Biochemist: The target is a Cupin type-2 domain-containing protein.

Target sequence: MAFIEPNPIQATNKADGNGTITIVKLLTPAELDGKCDMYAKVIIPPLCSIGVHEHHGNTETYHILSGTALYNDNGQEVTIGAGTTTFCPDGEKHGIANPSKTEDLVFMALIIKK

Starting binder: SEEERELKRIIRELELELNNSEDLVRRFLDYFTVEELEKLLGAEISPKLREIAEQVLPEQERREAAARRHQ

Predicted starting complex, target first:
Amino acid sequence: MAFIEPNPIQATNKADGNGTITIVKLLTPAELDGKCDMYAKVIIPPLCSIGVHEHHGNTETYHILSGTALYNDNGQEVTIGAGTTTFCPDGEKHGIANPSKTEDLVFMALIIKK
Amino acid sequence: SEEERELKRIIRELELELNNSEDLVRRFLDYFTVEELEKLLGAEISPKLREIAEQVLPEQERREAAARRHQ
């Protein structure tokens, strides 16, 4: 059977961000096979955030599915929406916040091990 | 009322974020209309949130005035 049950978890103040977000892990460590640290759908409620953080030994990609994101790229903020893909290289910093008062921000997150 | 509960929820989230990042709060307020900022300023909010909202309001007023001239 190749169908994997999603595993939602909650994270509060992720990377010193605001509020409680949902990380829906789509692959277990078994399927990640030591190649990736995470493949997940992330849900950030209104006015919540993941704080700016640095990647060590891995990279992270976000792909925005819906909503509006304030994306922090090494200290520079840019507004992005659905269809945008971001890439944070190993050794660099990024963060993401939901400026909407009413709508969730939803994106895919992929962490590739170096 | 529903509107009052929504405003209180928004204020709570802004006040919580203020403990982490004043810059991010300012960026959040860039998404507020003049009317929403005026409602915020008319509510019971912290002195720091009031200061930031007062700084953002004139810029939003200029944006809305410019938009009206081009319609």

Structural biologist: All structures and binding effects here are computed, not measured.

Biochemist: What does the binder candidate Glu13Asn/Leu16Gly do?

Structural biologist: In helix 1, Glu13 hydrogen-bonds to target Asn18 and rests on target Leu47, while Leu16 grazes Asn18. Predicted binding is greatly improved, making this the running best. Asn13 keeps Leu47, bonds to Asn18 through its backbone and adds a hydrogen bond to target Pro46's backbone. Binder Glu17 and Asn20 gain bonds to target Ser49 and the Gly17 backbone, respectively. Smaller side chains may let the helix settle closer.

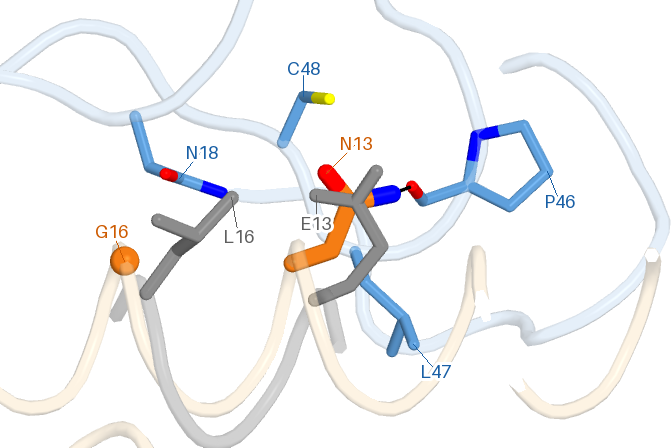
Glu13Asn/Leu16Gly near target Asn18, Pro46 and Leu47, with old side chains gray, new ones orange and target residues blue. In every panel, a dashed line is a polar contact in that particular model; a bond that most other predictions lack is treated as absent in the text.

Biochemist: And Ile10Val/Leu24Met/Phe32Tyr?

Structural biologist: Ile10 touches target Leu47 and Lys101, Leu24 in helix 2 meets target Leu70 and Ala97, and loop residue Phe32 lies against Lys101. The calculation strongly disfavors this candidate and finds no reliable placement. Altered hydrophobic packing is a plausible cause.

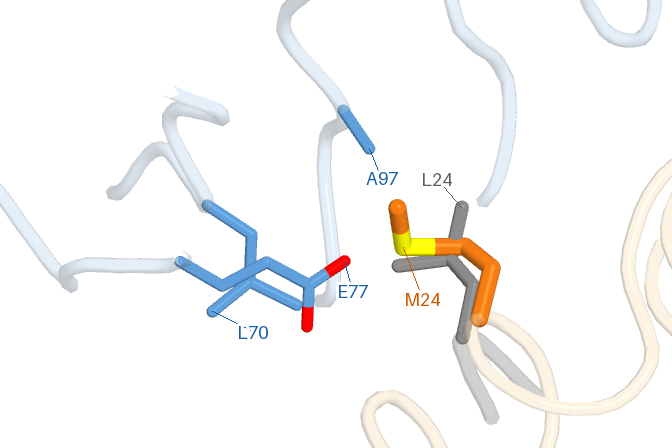
Leu24Met beside target Leu70, Glu77 and Ala97.

Biochemist: What about Glu6Ala/Leu24Phe?

Structural biologist: Glu6 in helix 1 brushes target Thr102; Leu24 sits on target Leu70 and Ala97. Predicted binding is sharply reduced, with no dependable pose. Perhaps a rigid ring fits poorly in leucine's place.

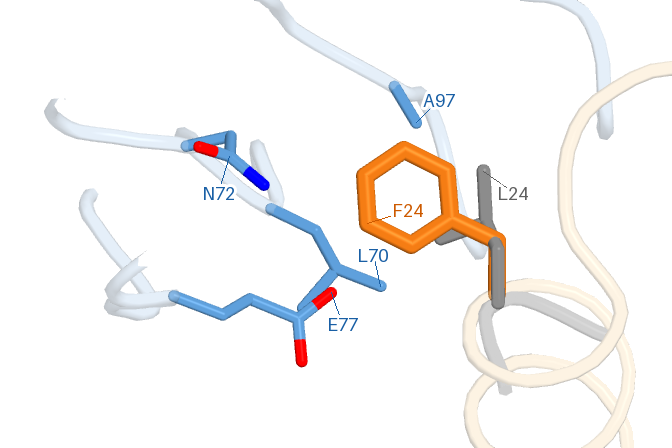
Leu24Phe near target Leu70, Asn72 and Ala97.

Biochemist: How does Phe28Tyr/Phe32Tyr fare?

Structural biologist: Phe28 in helix 2 nestles among target Leu47, Leu70, Ala97, Asn98 and Pro99; Phe32 meets target Lys101. The pair is expected to hurt badly. The new contacts are uncertain, but burying a hydroxyl without a partner could be costly.

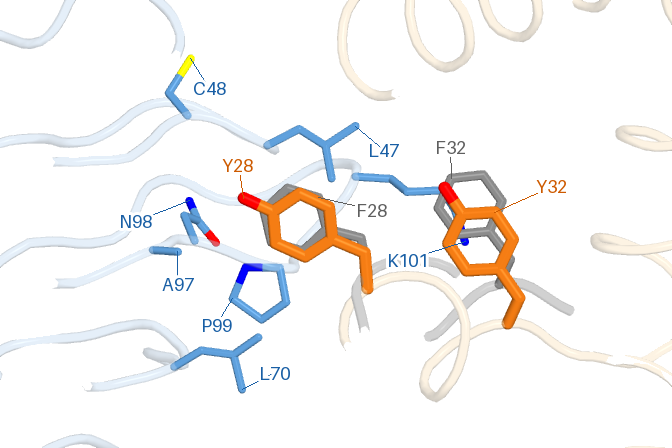
Phe28Tyr/Phe32Tyr with target Leu47, Leu70, Pro99 and Lys101.

Biochemist: And Arg9Met/Leu14Phe/Phe32Asp?

Structural biologist: In helix 1, Arg9 has no lasting contact and Leu14 touches target Leu47; Phe32 leans on target Lys101. This is expected to be a far weaker binder, without a settled pose. Crowding at Leu47 or losing the ring against Lys101 might be responsible.

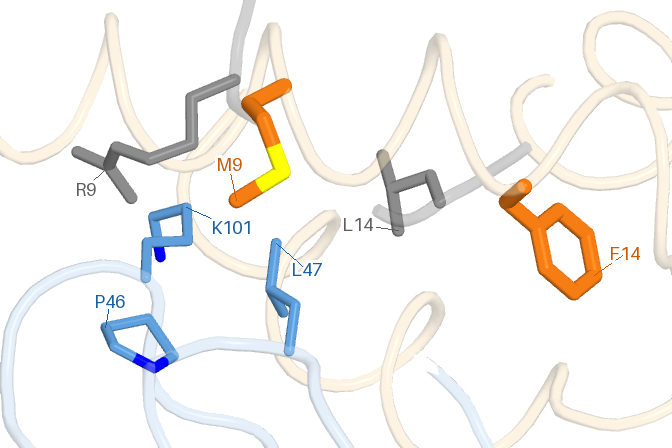
Arg9Met/Leu14Phe overlaid on the earlier pose, near target Pro46, Leu47 and Lys101.

Biochemist: What happens with Glu17Tyr/Phe32Thr?

Structural biologist: Glu17 in helix 1 touches target Asn18 and hydrogen-bonds to target Ser49; Phe32 covers target Lys101. Predicted binding is greatly reduced, and the arrangement is unresolved. Tyrosine may be too bulky, or threonine too small to replace the ring.

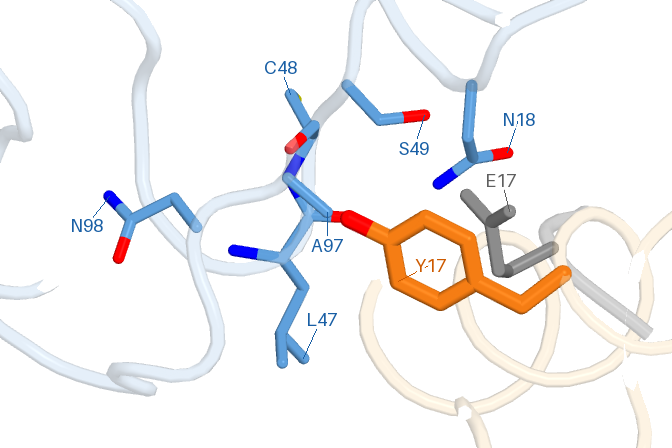
Glu17Tyr near target Asn18, Leu47 and Ser49.

Biochemist: And Arg9Leu/Gly16Gln/Arg27His?

Structural biologist: Arg9 lacks a steady partner, and Gly16 skims target Asn18. Arg27 in helix 2 reaches the target's strands, touching Leu70, salt-bridging Glu77 and hydrogen-bonding to Thr79. The combination is heavily disfavored by the calculation, leaving no trustworthy contacts. Histidine, shorter and mostly neutral, probably cannot keep that salt bridge.

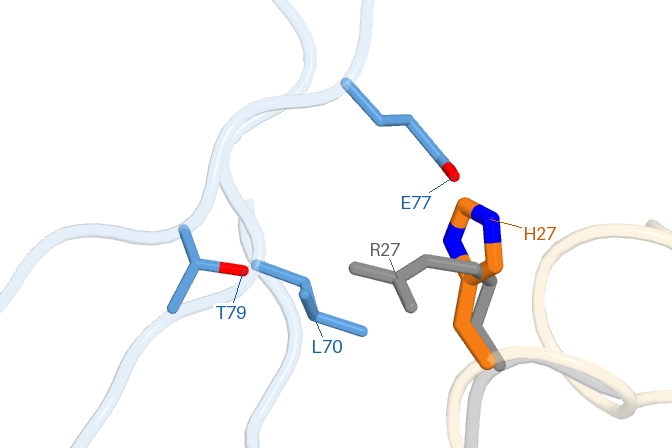
Arg27His beside target Leu70, Glu77 and Thr79.

Biochemist: What of Glu17Thr/Phe28Leu?

Structural biologist: Glu17 bonds to target Ser49, and Phe28 fills the patch around target Leu47 and Pro99. These mutations are expected to hurt severely. No clear pose emerges, though leucine may leave that patch underfilled.

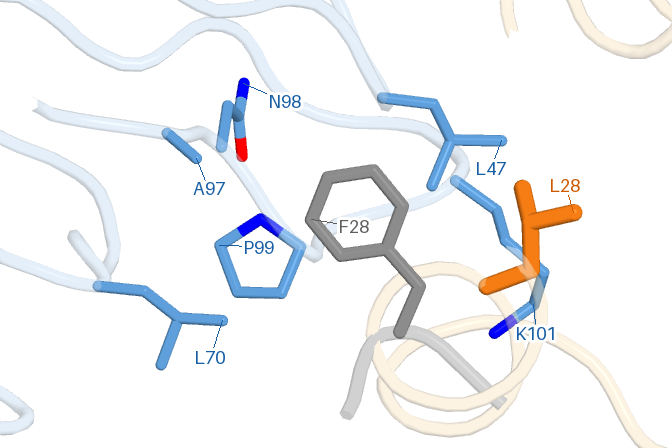
Phe28Leu overlaid on the earlier pose, among target Leu47, Leu70 and Pro99.

Biochemist: How about Asn13Arg/Asn20Arg/Tyr31Phe?

Structural biologist: Asn13 contacts target Asn18, Pro46 and Leu47, and Asn20 bonds to the backbone of target Asp16 and Gly17. Tyr31 in helix 2 touches target Pro99, its backbone bonding to target Lys101. Predicted binding is essentially unchanged, so the running best stays. Arg13 adds target Cys48, Arg20 trades the Asp16 bond for one to Asn18, and Phe31 adds target Thr68 and Leu70. These extra contacts bring no evident gain.

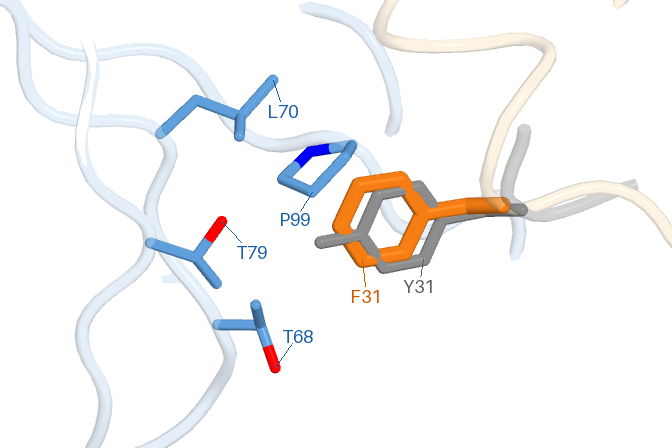
Tyr31Phe with target Thr68, Leu70 and Pro99.

Biochemist: And Phe28Leu/Tyr31Phe?

Structural biologist: Both original rings touch target Pro99, with Phe28 also spanning target Leu47 and Leu70. The calculation strongly disfavors the pair and cannot place the binder reliably. Since Phe31 is tolerated in the previous candidate, suspicion falls on Phe28Leu.

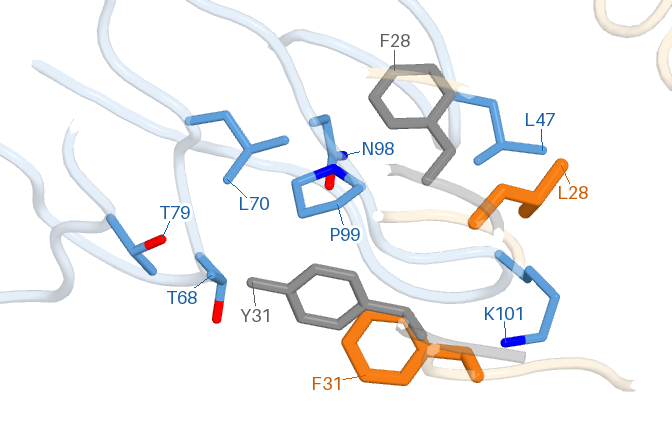
Phe28Leu/Tyr31Phe overlaid on the earlier pose, near target Leu47, Leu70 and Pro99.

Biochemist: What does Asn13Thr/Glu17Gln/Phe32Glu do?

Structural biologist: Asn13 bonds to target Asn18 and Pro46, Glu17 bonds to target Ser49, and Phe32 meets target Lys101. Predicted binding is much reduced, with the geometry undetermined. A negative charge near Lys101 may be no substitute for aromatic packing.

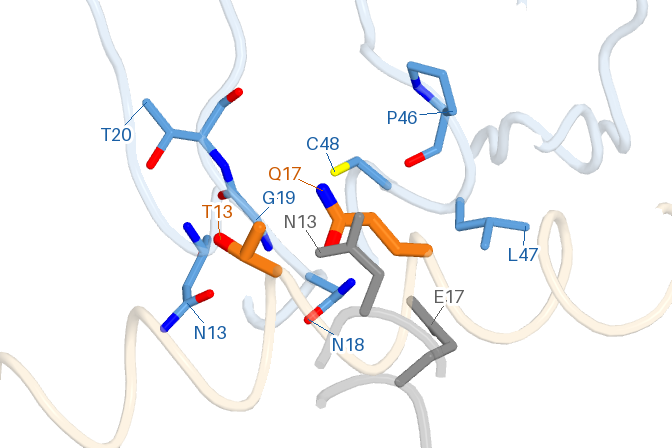
Asn13Thr/Glu17Gln overlaid on the earlier pose, near target Asn18, Pro46 and Leu47.

Biochemist: And Asn13Phe/Leu24Met?

Structural biologist: Asn13 bonds to target Pro46's backbone; Leu24 touches target Leu70 and Ala97. A much weaker binder is expected, with no convincing placement. Phenylalanine's side chain cannot donate that bond, although methionine could also be responsible.

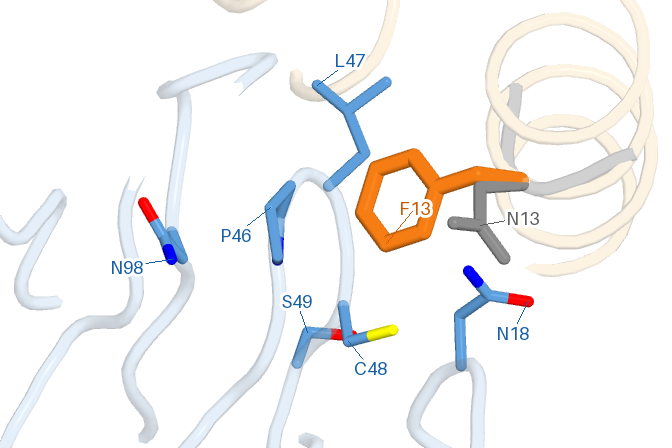
Asn13Phe overlaid on the earlier pose, beside target Asn18, Pro46 and Leu47.

Biochemist: What about Tyr31Met/Glu36Gln?

Structural biologist: Tyr31 contacts target Pro99 and Lys101, and Glu36 in helix 3 salt-bridges that lysine. Predicted binding is reduced. Met31 still touches Pro99 and Gln36 still touches Lys101, but the salt bridge and position 31's backbone hydrogen bond disappear, which likely explains the decline.

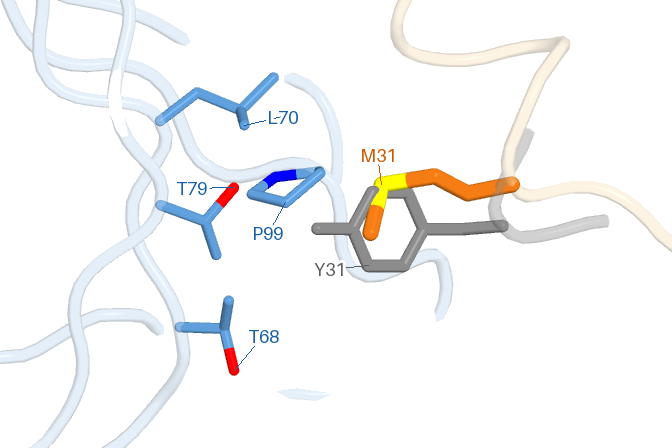
Tyr31Met near target Thr68, Leu70 and Pro99.

Biochemist: And Asn13Ile/Glu17Gln/Tyr31Met?

Structural biologist: The original residues engage target Pro46, Ser49 and Pro99, respectively. This set is expected to hurt greatly and yields no credible pose. Losing a hydrogen-bond donor at 13 may compound losing the ring at 31.

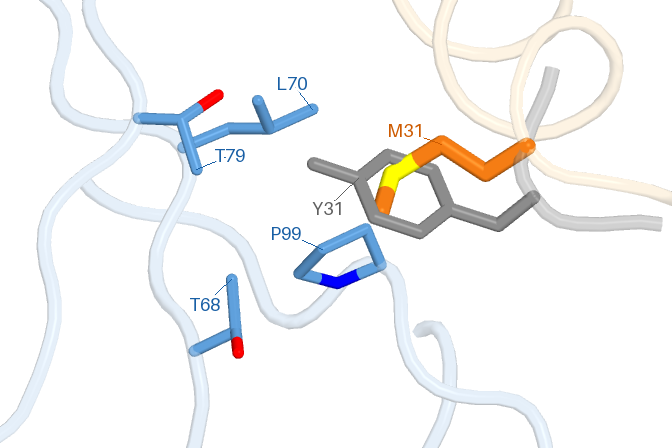
Tyr31Met beside target Leu70, Thr79 and Pro99.

Biochemist: How does Gly16Ser/Glu17Arg/Phe32Asp fare?

Structural biologist: Gly16 grazes target Asn18, Glu17 bonds to target Ser49, and Phe32 rests on target Lys101. The calculation heavily disfavors it, leaving the interface undefined. Arginine's bulk or the missing ring could be the cause.

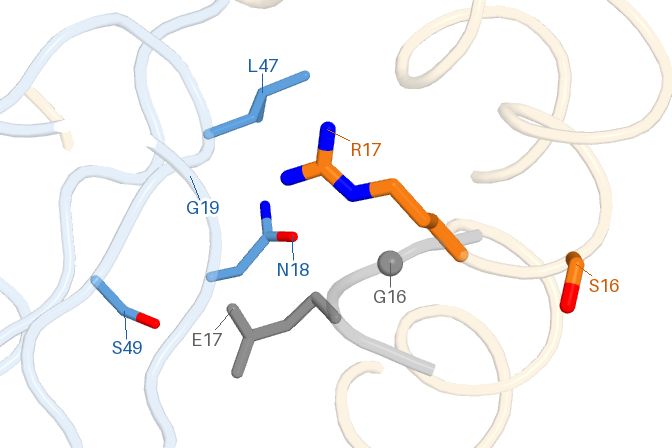
Gly16Ser/Glu17Arg overlaid on the earlier pose, near target Asn18, Leu47 and Ser49.

Biochemist: And Gly16Leu/Phe28Leu/Phe32Gln?

Structural biologist: Gly16 lies by target Asn18, while the phenylalanines span target Leu47, Pro99 and Lys101. Predicted binding is steeply reduced, and no pose is dependable. Removing both rings probably strips away central packing.

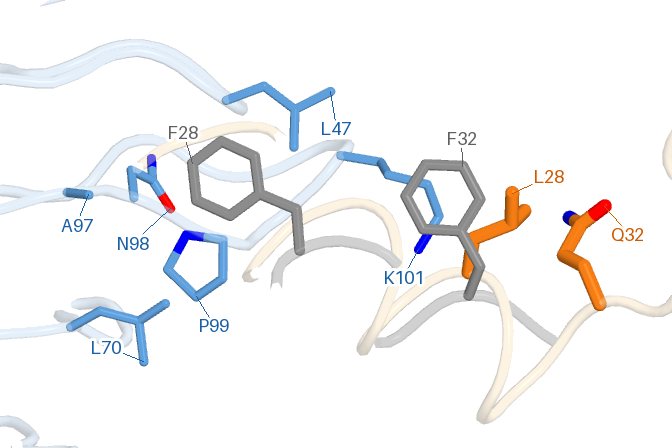
Phe28Leu/Phe32Gln overlaid on the earlier pose, with target Leu47, Pro99 and Lys101.

Biochemist: What about Glu6Val/Glu17Ser/Glu36Asp?

Structural biologist: Glu6 brushes target Thr102, Glu17 contacts target Asn18 and Ser49, and Glu36 pairs with target Lys101. This is expected to be a stronger binder and becomes the running best. Ser17 hydrogen-bonds to Asn18 and target Leu47's backbone, and Asp36 keeps the salt bridge. Val6 has no steady contact, and binder Tyr31 loses its backbone bond to Lys101. A small residue at 17 may fit better, though its effect is not isolated.

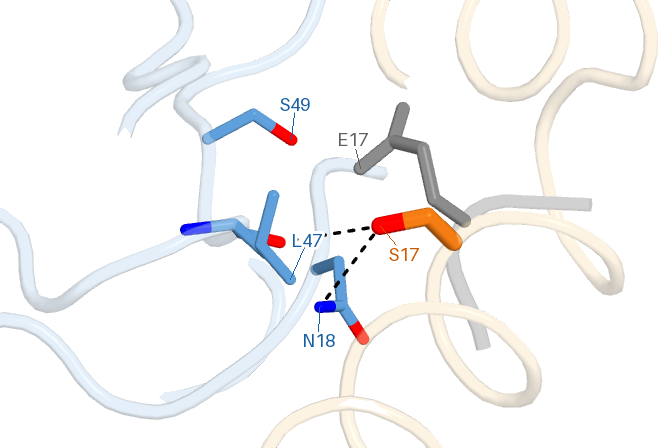
Glu17Ser with target Asn18, Leu47 and Ser49.

Biochemist: And Val6Glu/Ser17Thr/Asp23Arg?

Structural biologist: Ser17 bonds to target Asn18 and Leu47; Val6 and helix 2's Asp23 lack steady partners. The calculation favors this candidate, which takes over as the running best. The new residues only graze the target: Glu6 at Lys101 and Thr102, Thr17 at Asn18 and Leu47, Arg23 at Asn72 and Gly75. Binder Asn13 gains a hydrogen bond to Asn18, but serine's bonds vanish, so the contacts do not clearly explain the gain.

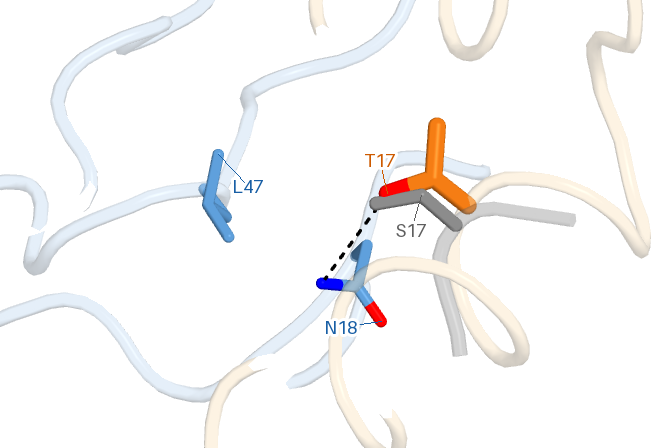
Ser17Thr beside target Asn18 and Leu47.

Biochemist: What does Thr17His/Arg27His/Asp36Gln do?

Structural biologist: Thr17 skims target Asn18 and Leu47, while Arg27 and Asp36 salt-bridge target Glu77 and Lys101, respectively. Predicted binding is greatly reduced, with no reliable placement. Losing both charge pairs is a likely reason.

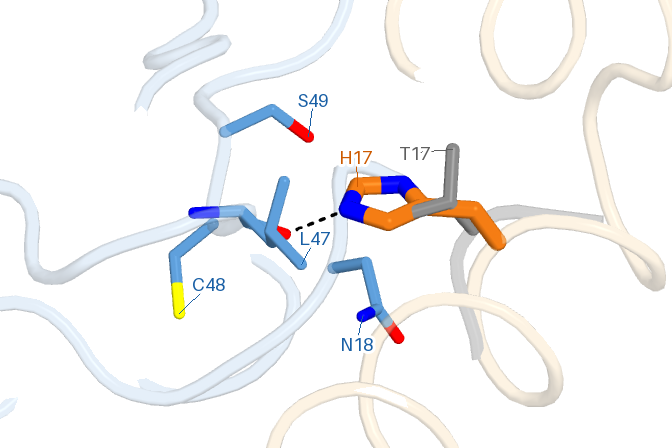
Thr17His near target Asn18, Leu47 and Ser49.

Biochemist: Which candidate is best overall?

Structural biologist: The one carrying Glu13Asn/Leu16Gly/Glu17Thr/Asp23Arg/Glu36Asp, whose predicted binding is greatly improved over the start.

Its sequence: SEEERELKRIIRNLEGTLNNSERLVRRFLDYFTVEDLEKLLGAEISPKLREIAEQVLPEQERREAAARRHQ

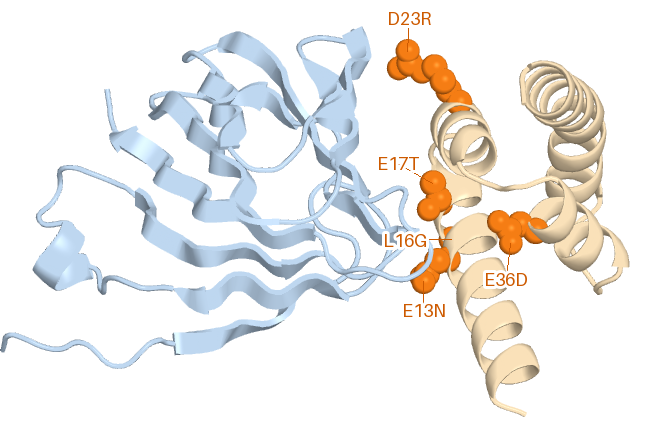
The final complex, with target pale blue, binder pale orange and side chains differing from the start as orange spheres.

Biochemist: What does this target want from a binder?

Structural biologist: The predictions favor a hydrophobic center: binder Ile10 and Leu14 on target Leu47, Leu24 on target Ala97, and Phe28 among target Leu47, Leu70 and Pro99. Beside it, they favor an aromatic residue at binder position 31 over Pro99, and Phe32 against target Lys101.

Around that center, they favor binder Arg27 opposite target Glu77 and an acidic residue at 36 opposite Lys101. In helix 1, they favor a hydrogen-bond donor such as asparagine at 13, glycine at 16, serine or threonine at 17, and Asn20 reaching the target's loop backbone.

Candidates that replace binder Leu24, Phe28 or Phe32, neutralize either salt bridge, or put a large side chain at 17 or a hydrophobic one at 13 are all disfavored by the calculation. Because the mutations always come in groups, each preference remains an inference.